Client: Which surface of the target does this binder cover?

Consultant: It covers a mixed face of strands, loops and helices on the toluene tolerance protein from Alphaproteobacteria, where hydrophobic patches lie among charged side chains. Every structure and binding effect we discuss is computed, not measured.

Client: The target sequence is: MNLFIKSFFIFFLFFSNPAFSLDAEKAKNFVVDIGNQAIKILKIPVDDKEKRKNELRNLLQEKFDMELISKVILGGNVVKNSSSAQLKKFAEIFELHIVKIYSSQLGTYKGQVFEVNNTEIKKKDAFVYSTITSPDYPTTNIVWRIRERNTVPKVIDMQVEGVSLLRTKKNDFAMILNQVGLEGLIEKLDEMNKISDLKIPGE

The starting minibinder, 79 residues long, is: NEELKEKLLKKYGIPFPLFSLMMKGSPKYPDALKLMIKLLKKGKSKEEFIKEMKKFMEPDVDDDVDKEIRKILGEKDDD

Predicted starting complex, target first:
Amino acid sequence: MNLFIKSFFIFFLFFSNPAFSLDAEKAKNFVVDIGNQAIKILKIPVDDKEKRKNELRNLLQEKFDMELISKVILGGNVVKNSSSAQLKKFAEIFELHIVKIYSSQLGTYKGQVFEVNNTEIKKKDAFVYSTITSPDYPTTNIVWRIRERNTVPKVIDMQVEGVSLLRTKKNDFAMILNQVGLEGLIEKLDEMNKISDLKIPGE
Amino acid sequence: NEELKEKLLKKYGIPFPLFSLMMKGSPKYPDALKLMIKLLKKGKSKEEFIKEMKKFMEPDVDDDVDKEIRKILGEKDDD
């Protein structure tokens, strides 16, 4: 009886593959790899804007679950009431928005040390705790929320000193969505993506 | 402005530029910048800066990110 149940479970894992579980070591190594890629981007000369943009886009597409992130930011009601085409368009426009803004603002490598400390598993997610230290600035705590989808670990949230990217963007976009709807939000982001970085207020 | 950015970065570190990036595109972005400058001019500690920025960026709402993730992925509520 117990042997039959164990044999069935093992067969199910091989047959379906989605039954695997994310462990702390796999999540830790995944975040270490993100840190290595981020450092490589910081070492790209600031003047090489296209290379910095392309490498950041590659990092996001490879390591971040941009489809899930974009849907969480919109919220379940908007997702339910929107077509697949609208949701895909938003995800693409939002990704371009992040790439354009972040590539111009990440700065350069000046000896920062990225360190992964511990990992905590909560249900289906790994929370990977990390720090960035540098000679000139206070230590910064960053927590990475990792989830496996289709056997591939992805970042689904990032917290800077306890401030969640998902929660922040969800609140911000909720205000815009209430005023102009999803198509209005897409249009606003598209307009912002066409504007030079030099025209952003306070920058 | 560059002097202010340097002072903010030196005192508060990477949270300053990262919170700024997280707020870009928000209707609240100008007020976020004003708040950061206000906290610097008042001599607030890094801990106080983070606390005030978190309150500003993550106001109380009924919606929970964990709940939204479960809803979108078609998962049941907690055991």
């Amino acid at each position: 009886m117990n042997l039959f149940i164990k044999s069935f479970f093992i067969f199910f894992l091989f047959f379906s593959n989605p039954a695997f579980s994310l462990d702390a070591e796999k999540a830790k190594n995944f975040v270490v790899d993100i840190g290595n890629q981020a450092i490589k981007i910081l070492k790209i000369p600031v003047d090489d804007k296209e290379k910095r943009k392309n490498e950041l886009r590659n990092l996001l597409q490879e390591k971040f679950d941009m489809e899930l992130i974009s849907k969480v930011i919109l919220g379940g009601n908007v997702v339910k009431n929107s077509s697949s085409a609208q949701l895909k368009k938003f995800a693409e426009i939002f990704e371009l928005h992040i790439v354009k803004i972040y590539s111009s603002q990440l700065g350069t490598y000046k000896g920062q040390v990225f360190e992964v400390n511990n990992t905590e598993i909560k249900k289906k997610d790994a929370f990977v705790y990390s720090t960035i230290t540098s000679p000139d600035y206070p230590t910064t705590n960053i927590v990475w929320r990792i989830r496996e989808r289709n056997t591939v670990p992805k970042v689904i949230d990032m917290q800077v000193e306890g401030v969640s990217l998902l929660r922040t963007k969800k609140n911000d976009f909720a205000m815009i969505l209430n005023q102009v709807g999803l198509e209005g939000l897409i249009e606003k982001l598209d307009e912002m993506n066409k504007i030079s970085d030099l025209k952003i207020p306070g920058e | 402005n560059e002097e202010l950015k340097e002072k903010l970065l030196k005192k508060y570190g990477i949270p300053f530029p990262l919170f700024s990036l997280m707020m870009k595109g928000s209707p609240k972005y100008p007020d976020a910048l004003k708040l950061m400058i206000k906290l610097l001019k008042k001599g607030k500690s890094k801990e106080e800066f983070i606390k005030e920025m978190k309150k500003f960026m993550e106001p109380d709402v009924d919606d929970d990110v964990d709940k939204e993730i479960r809803k979108i992925l078609g998962e049941k509520d907690d055991d």

That is our first parent sequence. In binder helix 3, Lys28 only grazes target Asp172 and Met175. In short, what is the expected effect of K28R?

Consultant: Essentially none is expected, so the edit is not kept. Arg28 forms a salt bridge with Asp172 and rests against Met175, but these contacts bring no clear benefit.

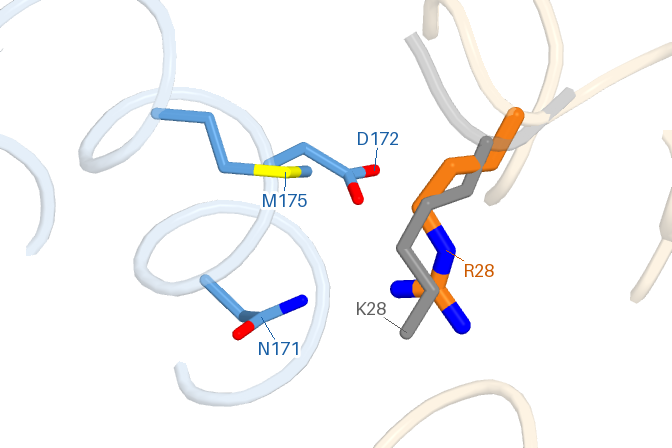
K28R, with the old side chain in gray, the new one in orange, and target Asn171, Asp172 and Met175 in blue. Each close-up shows one of several predicted models, with close polar atoms joined by dashes; a bond that most other predictions lack is treated as absent in the text.

Client: Binder Leu21, in helix 2, lies against target Ile101, Tyr102 and Gln105. Is L21K a gain, a loss or a wash?

Consultant: A large predicted loss. No reliable binding arrangement emerges, plausibly because a charged side chain is costly to bury in this mostly nonpolar patch.

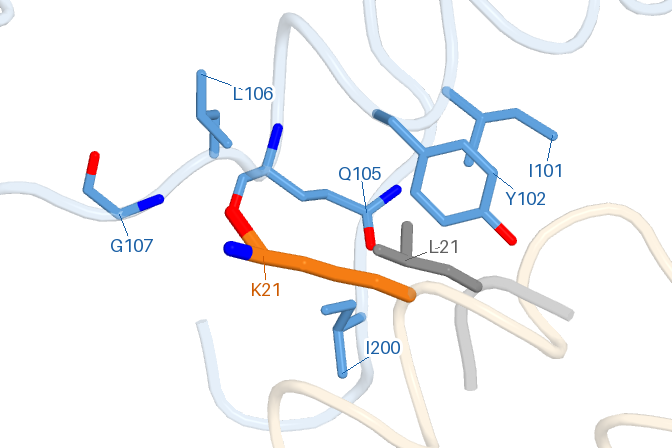
L21K beside target Ile101, Tyr102 and Gln105.

Client: In binder helix 4, Lys54 hydrogen-bonds to the backbone of target Gly162 and touches Val163. In which direction does K54T push binding?

Consultant: Sharply downward, by prediction. The binder can no longer be placed with confidence. Threonine is probably too short to reach that target loop, and it also suits helices less well.

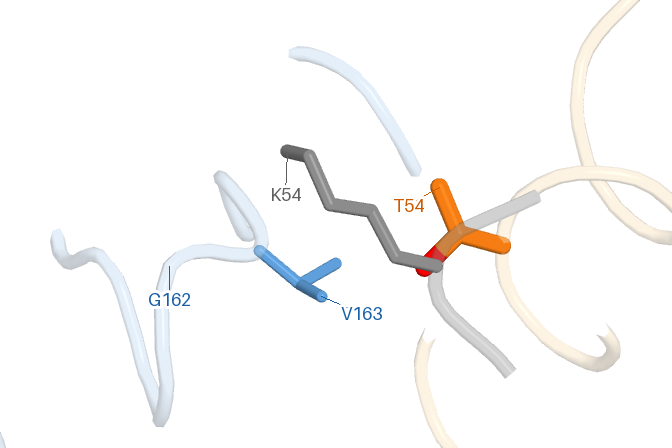
K54T near target Gly162 and Val163.

Client: Binder Leu33, in helix 3, has no consistent partner on the target. Is L33K good or bad for binding?

Consultant: Bad, as modelled. Lys33 finds no partner either, but contacts shift elsewhere: binder Ile14 leaves target Ile132 and Thr140, while binder Gly13 gains a backbone hydrogen bond to Thr140. The effect may be indirect, through the binder's own packing.

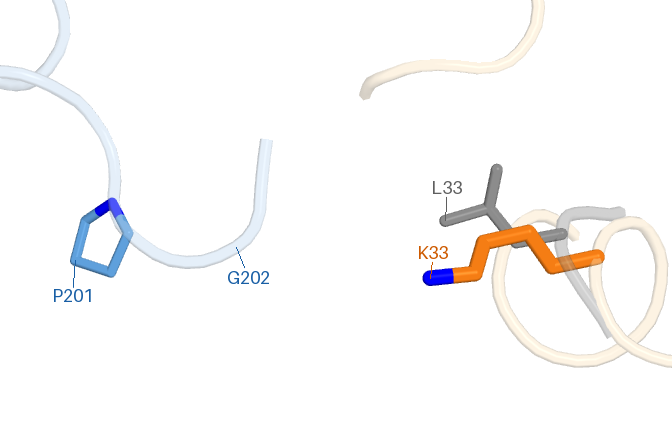
L33K with target Pro201 and Gly202.

Client: Binder loop residue Lys24 touches target Ile101 and Ile200 and makes a backbone hydrogen bond to Lys169. Binder Lys46, in helix 4, touches target Pro138, bonds to the Thr139 backbone and forms a salt bridge with Glu161. What's the verdict on K24R/K46Q?

Consultant: Unfavorable: weaker predicted binding. Arg24 retains Ile101 and Lys169, while Gln46 keeps only Pro138. Losing the charge pair with Glu161 is a likely cause, though the edits are not separated.

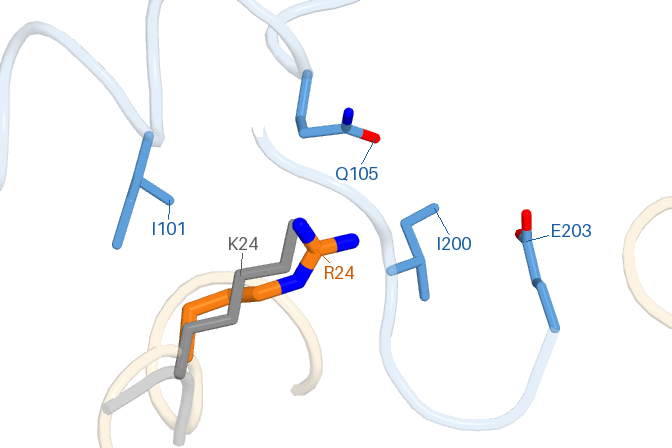
K24R near target Ile101, Gln105 and Ile200.

Client: Binder Leu18, in helix 2, sits on target Val160, and binder Asp66, in helix 5, pairs with target Arg145. What effect should I expect from L18F/D66M?

Consultant: It is expected to diminish binding. Phe18 keeps Val160 and adds target Met158, but Met66 hardly reaches Arg145, and binder Met22 slips off target Val163. The lost salt bridge, the bulkier ring or both could be responsible.

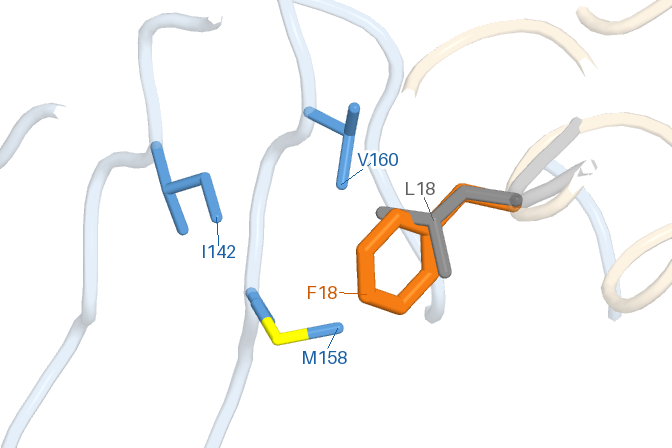
L18F among target Ile142, Met158 and Val160.

Client: Binder Lys10, in helix 1, skims target Asp136, Tyr137 and Pro138, while binder loop residue Pro27 rests on target Ile176. A quick check on K10F/P27M: gain, loss or wash?

Consultant: A heavy computed loss, with no dependable model of the complex. Proline's rigidity may hold the loop in shape, but the phenylalanine could also be at fault.

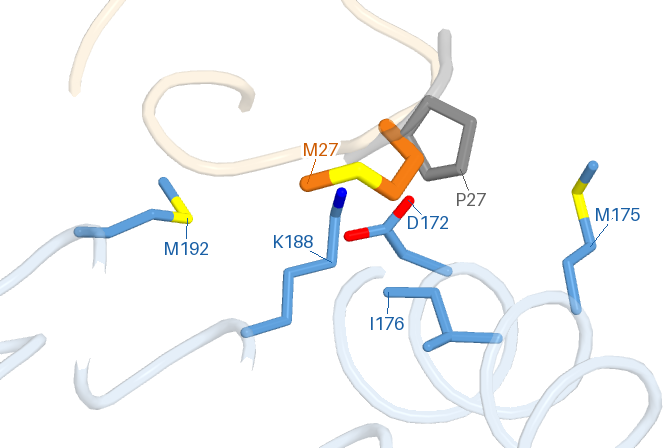
P27M near target Asp172, Met175 and Ile176.

Client: Binder Ile14, in helix 2, contacts target Ile132 and Thr140. Binder Glu68, in helix 5, touches target Gly75 and Lys170 and bonds to the Gly76 backbone. Which way does I14L/E68M push binding?

Consultant: Upward in the prediction, and this becomes the parent sequence. Leu14 keeps the same partners. Met68 gives up the hydrogen bond and settles against target Val72, Leu166 and Lys170, while binder Ile69 gains target Ile156. A flexible nonpolar chain plausibly suits that hydrophobic patch, though this step isolates neither edit.

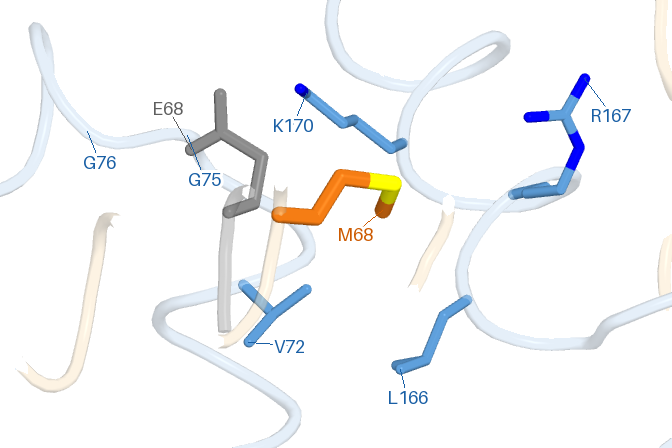
E68M among target Val72, Gly75, Leu166 and Lys170.

Client: Binder loop residue Gly25 brushes target Ile176, Lys188 and Met192, and binder Tyr29, in helix 3, just reaches target Ile200. Good or bad: G25E/Y29H?

Consultant: Predicted to be bad. Glu25 gains contacts, including a hydrogen bond to target His97 and a salt bridge with Lys169, while His29 has no lasting partner. However, binder Lys24 loses its backbone bond to Lys169, and binder Pro27 leaves Ile176. The new contacts may come at the price of a distorted loop.

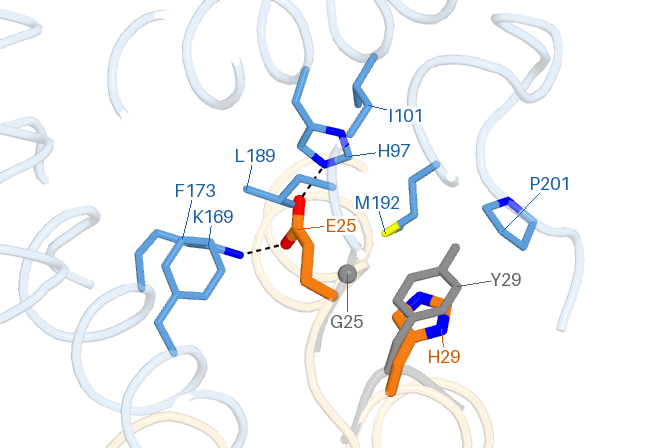
G25E/Y29H with target His97, Lys169, Phe173 and Met192.

Client: Binder Asp64, in a loop, makes only glancing contact with target Arg167. What's the binding verdict on D64S?

Consultant: Indifferent: no real predicted change, so the parent sequence stands. Ser64 is just as peripheral, suggesting that the charge matters little here.

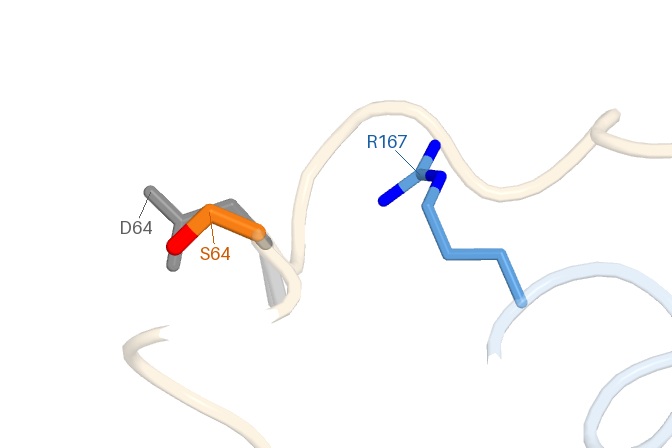
D64S beside target Arg167.

Client: Binder Met22, in helix 2, nestles among target Val160, Val163, Leu165 and Thr168, with a backbone bond to Lys169. Binder loop residue Ser26 hydrogen-bonds to target Asp172. What is the expected effect of M22I/S26N?

Consultant: It is expected to diminish binding greatly. Asn26 still bonds to Asp172, but Ile22 loses both valines, and binder Lys24 loses its backbone bond to Lys169. Branched isoleucine probably lacks methionine's reach, although asparagine may also disturb the loop.

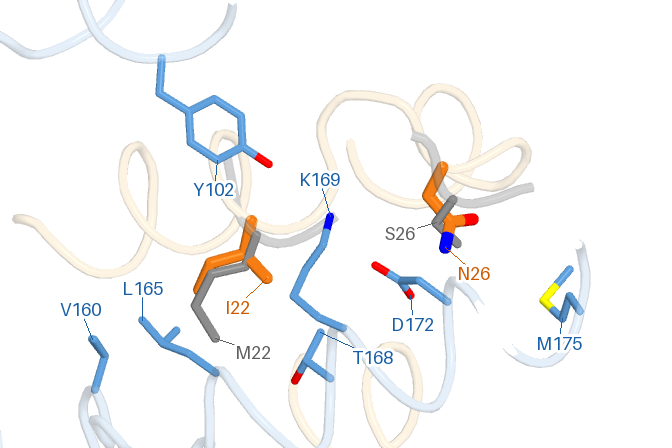
M22I/S26N with target Val160, Leu165, Thr168, Lys169 and Asp172.

Client: Binder Pro27 now lies on target Met175 and Ile176, and binder Leu33 touches target Glu203. Is P27A/L33A a gain, a loss or a wash?

Consultant: A large modelled loss. Ala27 only grazes Met175, Ala33 has no stable contact, and binder Leu14 leaves target Ile132 and Thr140. Trimming both side chains may loosen the binder's shape as well as remove contact surface.

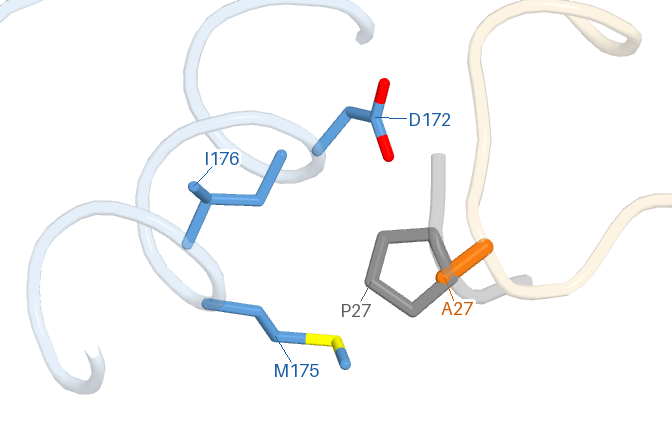
P27A beside target Asp172, Met175 and Ile176.

Client: Binder Pro15, in helix 2, rests on target Thr140. In which direction does P15V move binding?

Consultant: Upward, as computed, so the edit joins the parent sequence. Val15 touches target Glu161 as well as Thr140, and binder Leu14 gains a backbone hydrogen bond to Thr140. Removing the proline ring may let the backbone fit the target strand better.

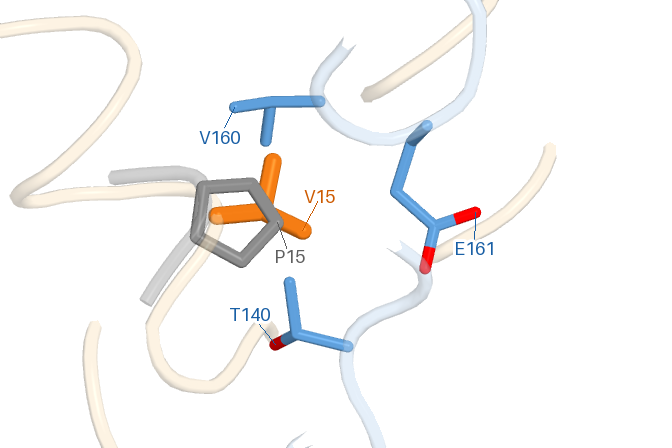
P15V near target Thr140, Val160 and Glu161.

Client: Besides that bond, binder Leu14 contacts target Ile132, and binder loop residue Pro59 touches target Asn171. Is L14I/P59A good or bad?

Consultant: Neither, by prediction, and it is not carried forward. Ile14 lies against Ile132 and Thr140, and Ala59 makes a backbone bond to Asn171, while binder Asp63 loses a salt bridge with target Lys170. These changes may offset each other.

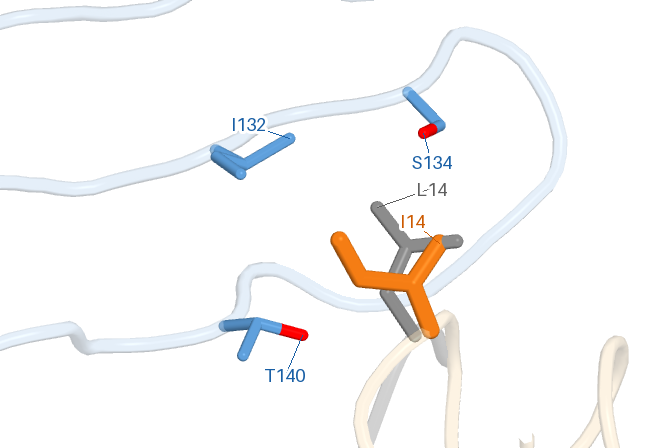
L14I beside target Ile132, Ser134 and Thr140.

Client: Binder Ser26 still bonds to target Asp172, and binder Asp66 still pairs with target Arg145. What's the verdict on S26K/D66V?

Consultant: Unfavorable: much weaker predicted binding. Lys26 forms a salt bridge with Asp172, but Val66 scarcely meets Arg145, and binder Met22 and Lys24 lose their backbone bonds to target Lys169. A crowded loop and the missing Arg145 pairing are both plausible causes.

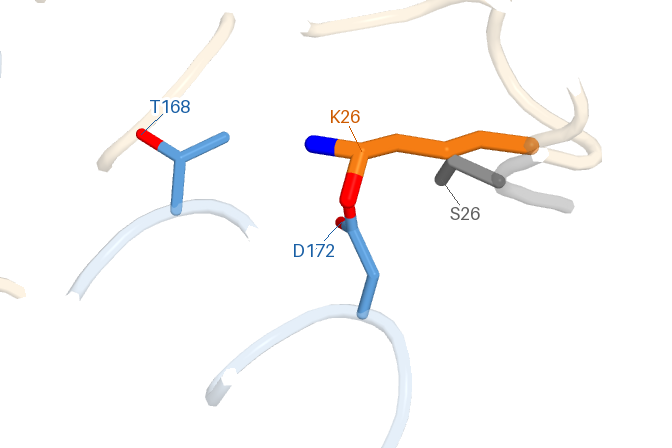
S26K near target Thr168 and Asp172.

Client: Binder Lys28 now leans on target Met175, with binder Pro59 on target Asn171. What should I expect from K28R/P59A?

Consultant: No real effect is expected, so the parent sequence stays. Arg28 keeps Met175, while Ala59 only brushes Asn171. Binder Met57 and Val61 gain backbone bonds to the target, perhaps balancing the lost salt bridge between binder Asp63 and target Lys170.

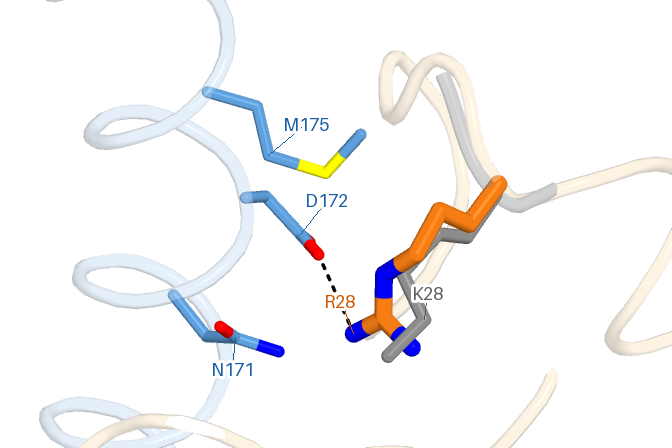
K28R with target Asn171, Asp172 and Met175.

Client: Which design comes out best overall?

Consultant: The one carrying I14L/P15V/E68M, which is predicted to bind far better than the start and has a confidently modelled interface. Its sequence is: NEELKEKLLKKYGLVFPLFSLMMKGSPKYPDALKLMIKLLKKGKSKEEFIKEMKKFMEPDVDDDVDKMIRKILGEKDDD

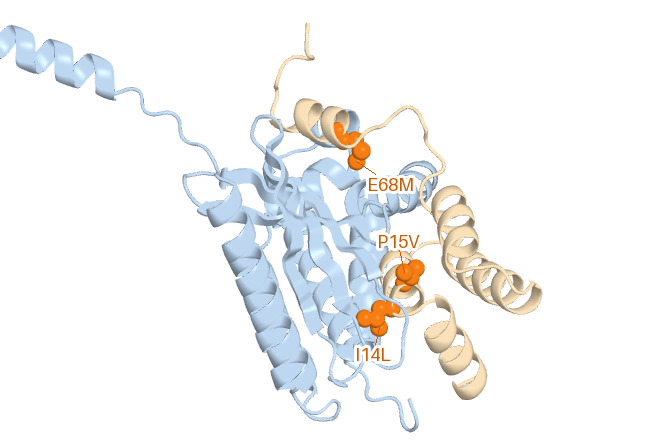
The final complex, with the target in pale blue, the binder in pale orange and the side chains changed by I14L/P15V/E68M as orange spheres.

Client: So what does this target want from a binder?

Consultant: The predictions favor nonpolar side chains along binder helices 2 and 5. In helix 2, that means leucine or isoleucine at 14 and valine at 15 by target Thr140, Leu21 against target Tyr102, and Leu18, Phe19 and the long Met22 around target Val160. In helix 5, Met68, Ile69 and Ile72 cover the patch around target Val72 and Leu166, though Met68's benefit is inferred from a paired edit.

They also favor keeping the polar anchors: binder Lys46 to target Glu161, binder Lys54 to the target Gly162 backbone, and binder Asp66 to target Arg145. Of these, only Lys54 is edited alone. The binder loop near target Lys169 and Asp172 fares best with compact Gly25, Ser26 and Pro27, again judging from paired edits, while binder positions 28, 59 and 64 tolerate the substitutions tried.

The predictions argue against lysine in place of binder Leu21 or Leu33, a short side chain at 54, and larger loop residues that gain a salt bridge while backbone hydrogen bonds are lost.